Mutations in a minibinder against a Cyclobacterium lipocalin-like protein

Target, a lipocalin-like domain-containing protein from Cyclobacterium: MKKYHIFLILPLFFLWISCVEEEVIEAQNLYGNWENYFYLENQDLNKVDTYVFDLDGKYYRSITFKDPETNQILGYSIYLMGNYVLEGNELVLNEESRLFNLGEELYEDIEGLSELDVVEYTAVSLAFKSSRQILEITKTCSPLLSSICIPVTSYNRKEYNLITLF

Starting binder, 74 residues: MAEEVKFKLNADADEEDKEKALKALAKLMKASDKELGDLLEKIVKKMDNAGLKPAEASDPIEFLVRAYEQRQRR

The predicted pose of the binder on its target:
């Protein structure tokens, strides 16, 4: 009786483990920078929505405007920071600091943003696409904004770096 | 086929009508939360001055409306 059947079982077991891991959303899968670009045709600007997730449960989000040709950050509309909690595919974002551009221009330097003293949280659903290179975030749109709110946004994974959004 | 026509009715709304609705929403919000209502009014004016469509300015608008709704919930 030959024992080579034992060797054939091990490869199949590893394939099983790999498939199970793809169904789980964990903090290490969120780690990094995630960007969505929206081109503003009439203004000739890129509006850039950026999420940054850290392993320690901290996150940052910004809405910036970039020059479409140089990719230079021209300024900020929103800058948020806080903590996140991941529960399955649900993400709860606790907003600890909220900076808004209250000036007359579309964007401002980060130092010109105003702190908004409002305690807020957001709950969203997550899904990975394209081997975790795309993060889909699904939010609940307010019924007050049904004509302008887009419930699903896709973000491209970017290299994590000390960006810290400023 | 008929479902796609139904879903596009709101997408075809006049941008002027969307802006008017946002101004009305700001007035409604000011009745119970002057701070957030004034902020929404300011954002809508900035949107209009910059020539942005309402959907293009949706991030700050959605943020303010979400904050308003959470404050109203208690």
């Amino acid at each position: 009786m030959k024992k080579y059947h034992i060797f054939l079982i091990l490869p199949l077991f590893f394939l099983w483990i790999s498939c199970v891991e793809e169904e789980v959303i964990e903090a290490q899968n969120l780690y990094g920078n995630w960007e969505n670009y929206f081109y503003l045709e009439n203004q000739d600007l890129n509006k850039v929505d950026t999420y940054v997730f850290d392993l320690d449960g901290k996150y940052y989000r910004s809405i910036t405007f970039k020059d479409p040709e140089t990719n230079q950050i021209l300024g900020y509309s929103i800058y948020l920071m806080g903590n996140y909690v991941l529960e399955g595919n649900e993400l709860v974002l606790n907003e600890e600091s909220r900076l808004f551009n209250l000036g007359e221009e579309l964007y401002e330097d980060i130092e010109g943003l105003s702190e908004l003293d409002v305690v807020e949280y957001t709950a969203v659903s997550l899904a990975f696409k394209s081997s975790r290179q795309i993060l889909e975030i699904t939010k609940t749109c307010s019924p007050l904004l049904s004509s302008i709110c887009i419930p699903v946004t896709s973000y491209n994974r970017k290299e994590y770096n000390l960006i810290t959004l400023f | 086929m008929a479902e796609e026509v139904k879903f596009k009715l709101n997408a075809d709304a006049d941008e002027e009508d969307k802006e008017k609705a946002l101004k009305a929403l700001a007035k409604l919000m000011k009745a119970s939360d002057k701070e957030l209502g004034d902020l929404l009014e300011k954002i809508v004016k900035k949107m209009d001055n910059a020539g942005l469509k309402p959907a293009e300015a949706s991030d700050p608008i959605e943020f303010l409306v979400r904050a308003y709704e959470q404050r109203q919930r208690r």

The site is a stretch of the target's strands carrying hydrophobic Leu40, Ile78 and Phe100 beside charged Lys47, Arg61 and Arg98, flanked by loops around Leu106, Glu120 and Leu144. The binder meets it mainly with helices 2 and 3. All structures and outcomes here come from computational prediction, and none is measured.

The first design carries L52A. Binder Leu52, in the loop between helices 2 and 3, rests against target Leu40, Gln43 and Leu106. The variant is predicted to bind far more weakly than the starting design, and no reliable bound arrangement emerges. Alanine is probably too short to fill this hydrophobic junction, and Leu52 stays.

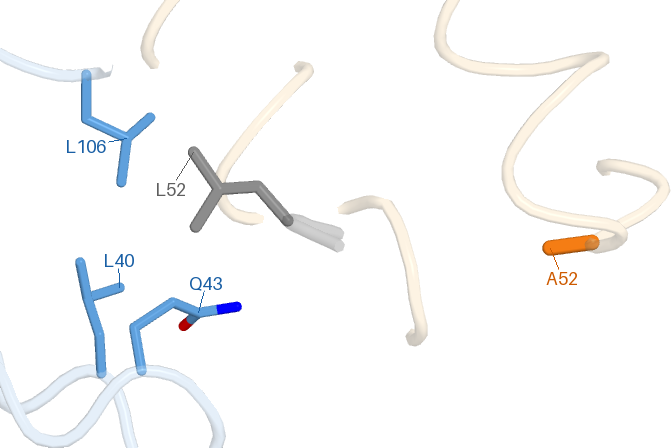
L52A laid onto the earlier design's pose near target Leu40, Gln43 and Leu106, with the old side chain gray, the new one orange and target residues blue. Only one of the repeated predictions is pictured each time, with dashes for its possible hydrogen bonds; some don't hold up in repeat predictions, and the text doesn't count them.

P60E replaces a helix 3 proline that lies against target Ile78 and Phe100. Predicted binding moves upward. Glu60 keeps the Phe100 contact, forms a salt bridge with target Lys47 and hydrogen-bonds to Ser77. A glutamate likely suits this spot because its carbon stem can cover the aromatic ring while its tip reaches polar partners. This becomes the best design so far.

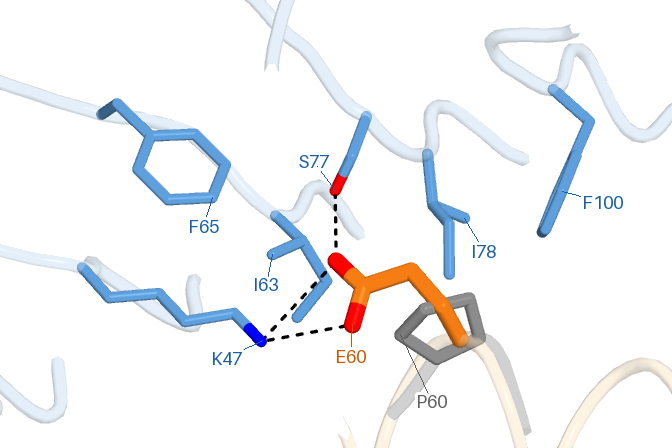
P60E with target Lys47, Ser77, Ile78 and Phe100.

F63L, R66S and A67E come together in helix 3. Binder Phe63 contacts target Ile78, Leu80, Arg98 and Phe100, Arg66 hydrogen-bonds to the Thr140 backbone, and Ala67 only grazes Val119. The combination is predicted to enhance affinity. Leu63 keeps the old contacts except Leu80, and Ser66 hydrogen-bonds to target Arg98. Glu67 forms a salt bridge with Arg98 and a hydrogen bond to the Asp117 backbone, despite the like charge there. Giving Arg98 polar partners in place of a nearby positive charge may explain the gain, though no single mutation can be credited. All three are carried forward.

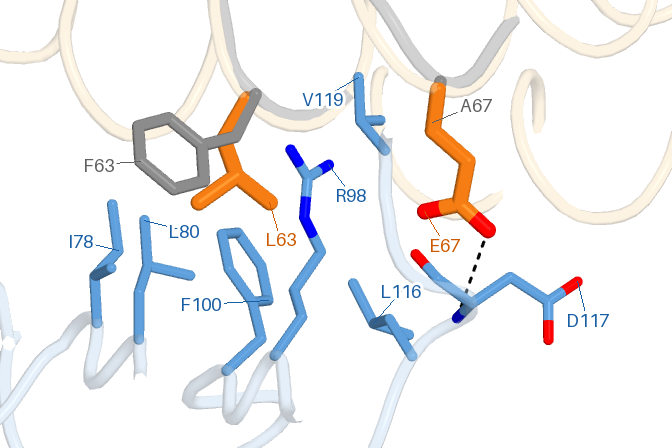
F63L and A67E with target Ile78, Leu80, Arg98, Phe100 and Asp117.

N49K changes a helix 2 asparagine with no lasting target contact. The variant is expected to engage the target about as strongly as the best design so far. Lys49 reaches target Glu105, but an exposed salt bridge competes with water and may be worth little. The mutation is not kept.

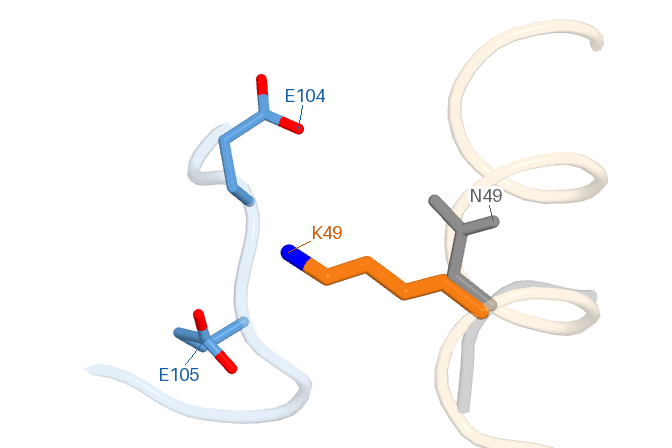
N49K with target Glu104 and Glu105.

Consider A21G, at a helix 1 alanine that makes no regular contact with the target. Predicted affinity is neither raised nor lowered. Gly21 makes no such contact either, which probably explains the indifference, and the alanine remains.

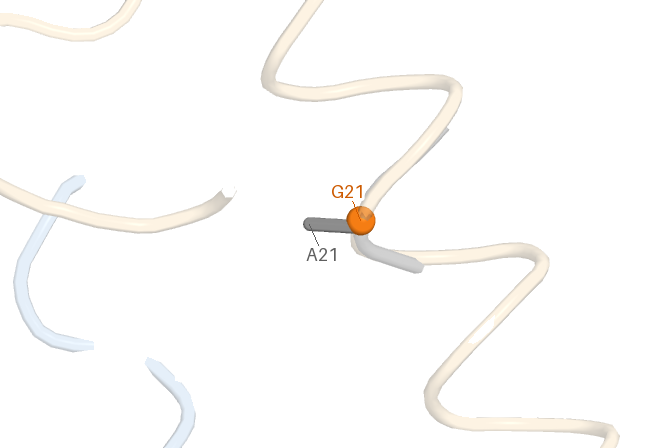
A21G, with no target residue close enough to draw.

L25M alters the helix 1 leucine that leans on target Leu144. The modelled grip on the target is looser than before. Met25 touches Ile148 instead, binder Leu28 takes over Leu144, and binder Lys18 loses Ser147 and Ile148. The longer, flexible side chain seems to change how helix 1 sits on this loop, so Leu25 is retained.

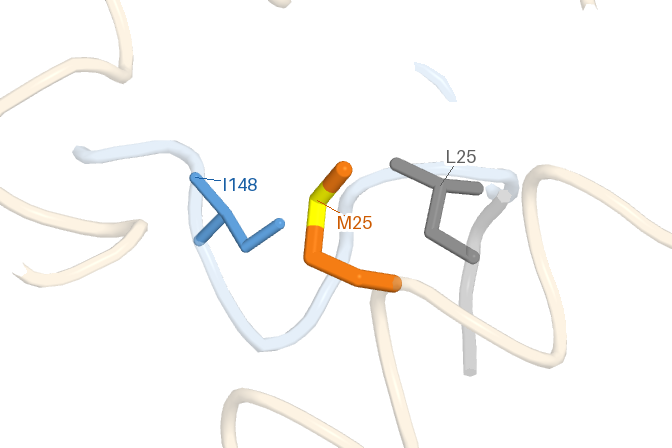
L25M near target Ile148, with the old binder laid onto the new pose.

A55Q lengthens a helix 3 residue that just brushes target Ile148. It does essentially nothing to predicted binding. Gln55 lies more fully against Ile148, but a polar side chain probably gains little there, and it is left out.

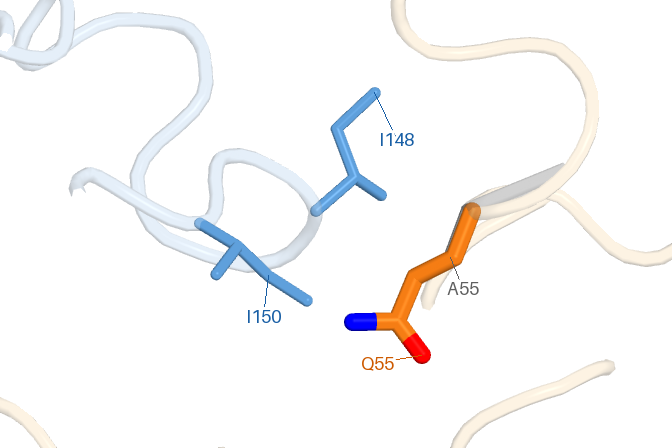
A55Q with target Ile148 and Ile150.

K46Y, P54W and Y68I are combined next. Binder Lys46, in helix 2, hydrogen-bonds to the backbone of target Asn101, Gly103 and Glu105 and lies along Glu104 to Leu106. In helix 3, Pro54 and Tyr68 lightly touch target Ile148 and Leu144, respectively. Predicted binding falls steeply. Tyr46 only skims Asn101 and Leu106, Trp54 meets Ile148, and Ile68 has no consistent contact. Losing the lysine's hydrogen bonds is a plausible cause, but this design cannot separate the three mutations. None is kept.

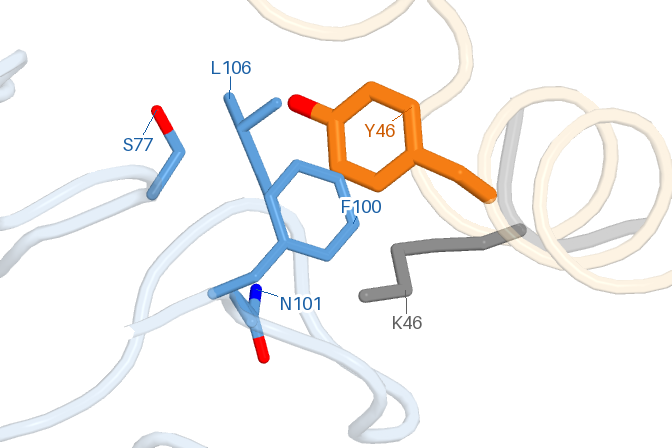
K46Y near target Phe100, Asn101 and Leu106, with the old binder laid onto the new pose.

L64D changes a helix 3 leucine that sits on target Phe100. The mutation is predicted to reduce affinity sharply. Asp64 still touches Phe100, but the binder shifts, with its Leu25 leaving target Leu144 and its Leu39 leaving Leu102. Burying a short, charged side chain against an aromatic ring is likely costly, and Leu64 stays.

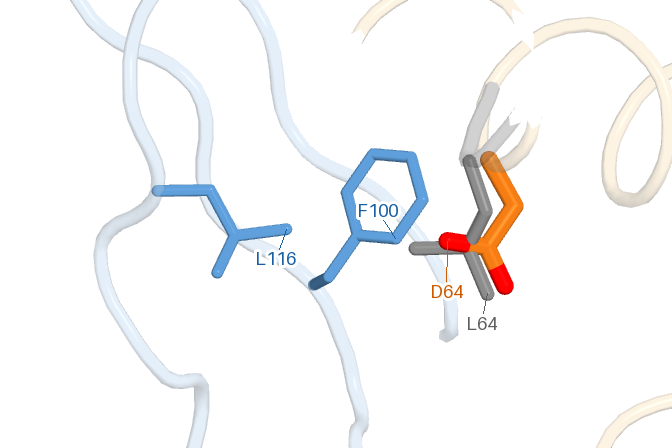
L64D with target Phe100 and Leu116.

N49K and A55Q return alongside A50N. Binder Asn49 has no regular partner and Ala55 grazes target Ile148, while Ala50, in helix 2, touches Leu106 and bonds to Gln43 through its backbone. In the model, this variant binds about as strongly as the best design so far. Asn50 preserves both interactions, Lys49 again pairs with target Glu105, and Gln55 now meets Ile150. These additions at the rim seem to matter little even together, and they are set aside.

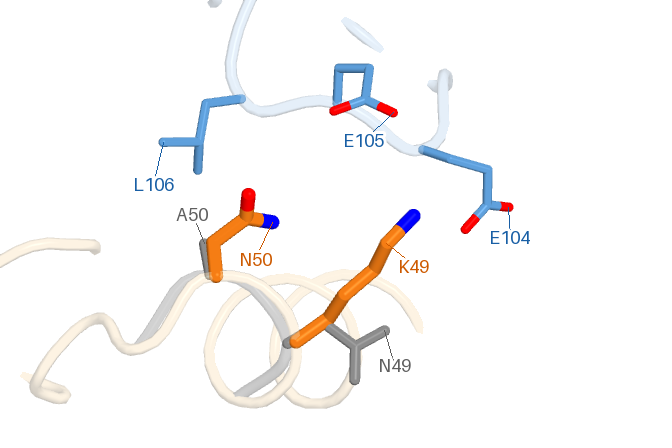
A50N and N49K with target Glu104, Glu105 and Leu106.

Take S58M, at a helix 3 serine that touches target Ile148. Computed affinity stays about level. Met58 adds target Leu145, but binder Ile61 loses Ile148 and Glu62 loses Cys149, so the methionine may simply trade contacts with its neighbors. Ser58 remains.

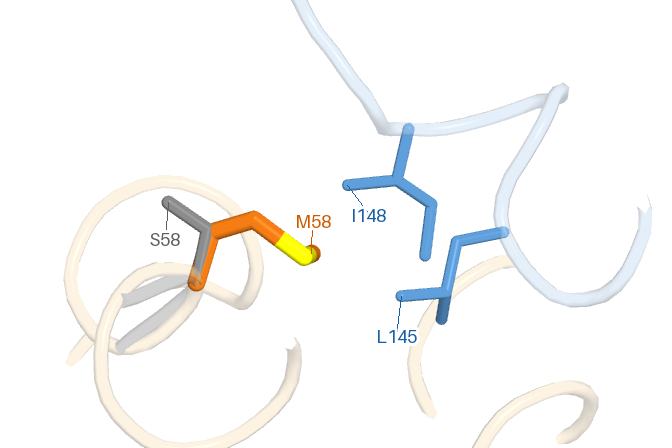
S58M with target Leu145 and Ile148.

K46R, L63F and Q70S form another design. Binder Lys46 holds the backbone of the target's Asn101 loop, and Leu63 contacts Ile78, Arg98 and Phe100. Gln70, in helix 3, touches target Val119 and hydrogen-bonds to the backbone of Val118 and Glu120. The predicted grip is no tighter or looser. Arg46 reproduces the lysine's contacts, Phe63 adds Leu80 and Leu116, and Ser70 keeps only Val119. Each change may be tolerated, or gains and losses may cancel. They are not carried forward.

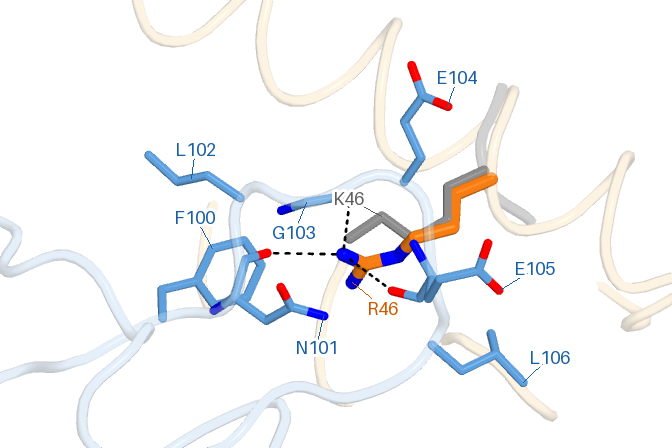
K46R with target residues Phe100 through Leu106.

L63V shrinks the binder leucine facing target Ile78, Arg98 and Phe100. Its predicted effect on binding is negligible. Val63 reaches the same residues, suggesting that a modest hydrophobic side chain is enough. Leu63 is retained.

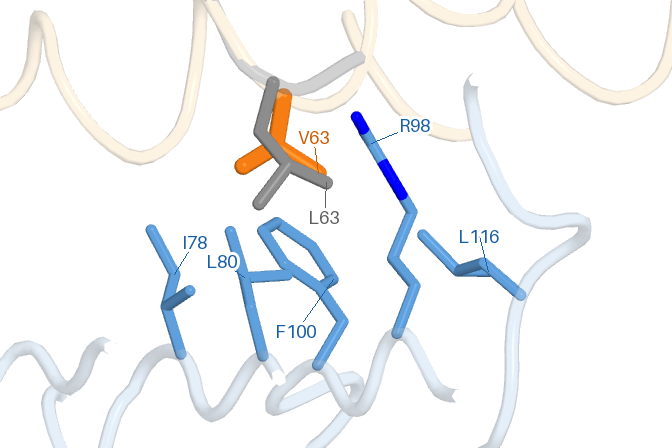
L63V with target Ile78, Arg98 and Phe100.

L63W enlarges that leucine, in the same patch of target Ile78, Arg98 and Phe100. Predicted binding moves downward. Trp63 keeps these partners, but binder Glu60 loses Ile78, and Lys46 no longer lies against Glu105 and Leu106. The double ring may be bulky enough to displace other contacts, and it is not kept.

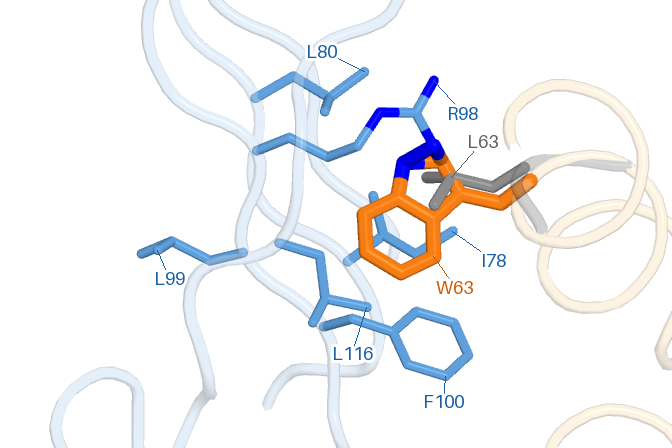
L63W with target Ile78, Leu80, Arg98 and Phe100.

E60A, E67R and R74H alter three binder residues that form salt bridges: Glu60 with target Lys47, Glu67 with Arg98, and the C-terminal Arg74 with Glu120. The set is predicted to reduce affinity. Ala60 hardly reaches Ile78 and Phe100, His74 has no lasting contact, and Arg67 pairs with Asp117 instead of Arg98. One new charge pair apparently fails to replace those lost, though each mutation's share is unknown. All are dropped.

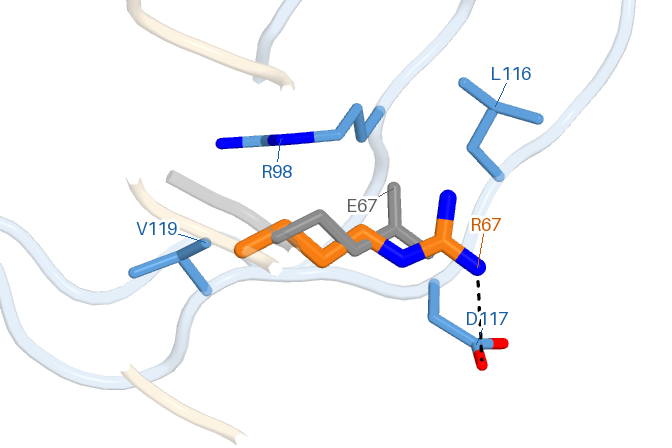
E67R with target Arg98, Asp117 and Val119.

Y68I now appears alone, at the helix 3 tyrosine that grazes target Leu144. The variant is expected to engage the target less strongly than the best design so far. Ile68 makes no regular contact, and binder Glu60 loses Ile78. These small changes do not clearly explain the drop, but the mutation may have contributed to the earlier decline with K46Y and P54W. Tyr68 stays.

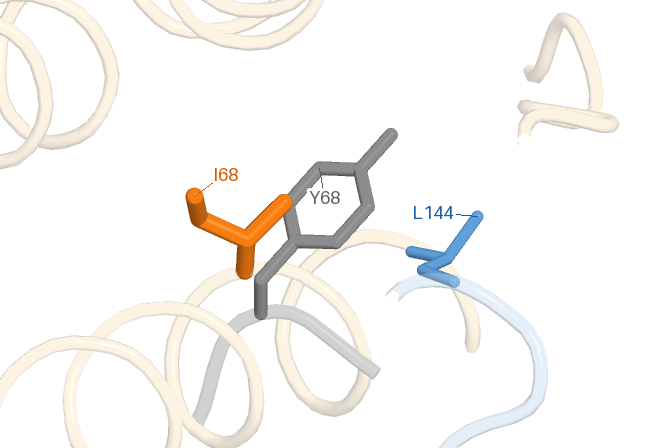
Y68I with target Leu144.

The best design overall carries P60E, F63L, R66S and A67E, and is predicted to bind far better than the start, with a confidently modelled interface.

Its sequence: MAEEVKFKLNADADEEDKEKALKALAKLMKASDKELGDLLEKIVKKMDNAGLKPAEASDEIELLVSEYEQRQRR

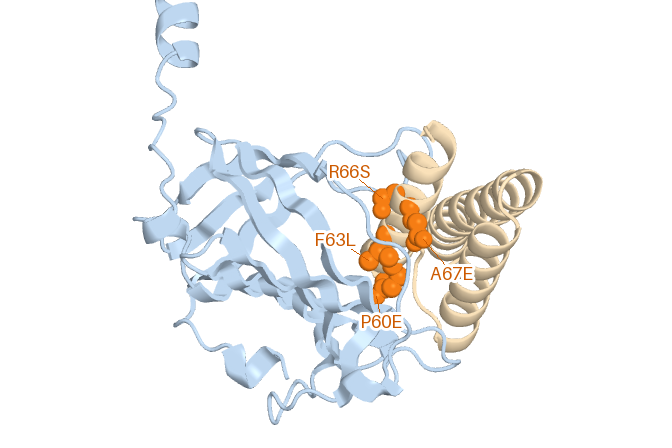
The whole final complex, with the target pale blue, the binder pale orange and side chains that differ from the start as orange spheres.

For this target, the predictions favor hydrophobic anchors bordered by well-placed charges. Binder leucines work at position 52 against target Leu40 and Leu106, at 64 against Phe100 and at 25 against Leu144. Position 63 suits leucine or valine, and phenylalanine is tolerated in combination. Glutamate at 60 pairs with target Lys47, while Ser66 and Glu67, favored as a set with Leu63, serve Arg98. Lysine or arginine at 46 holds the backbone of the target's Asn101 loop, and tyrosine is preferred to isoleucine at 68.

The predictions disfavor alanine at 52, aspartate at 64, methionine at 25, tryptophan at 63, and changing the charged residues at 60, 67 and 74 together. The extra contacts tried at 49, 55 and 58 bring no predicted gain.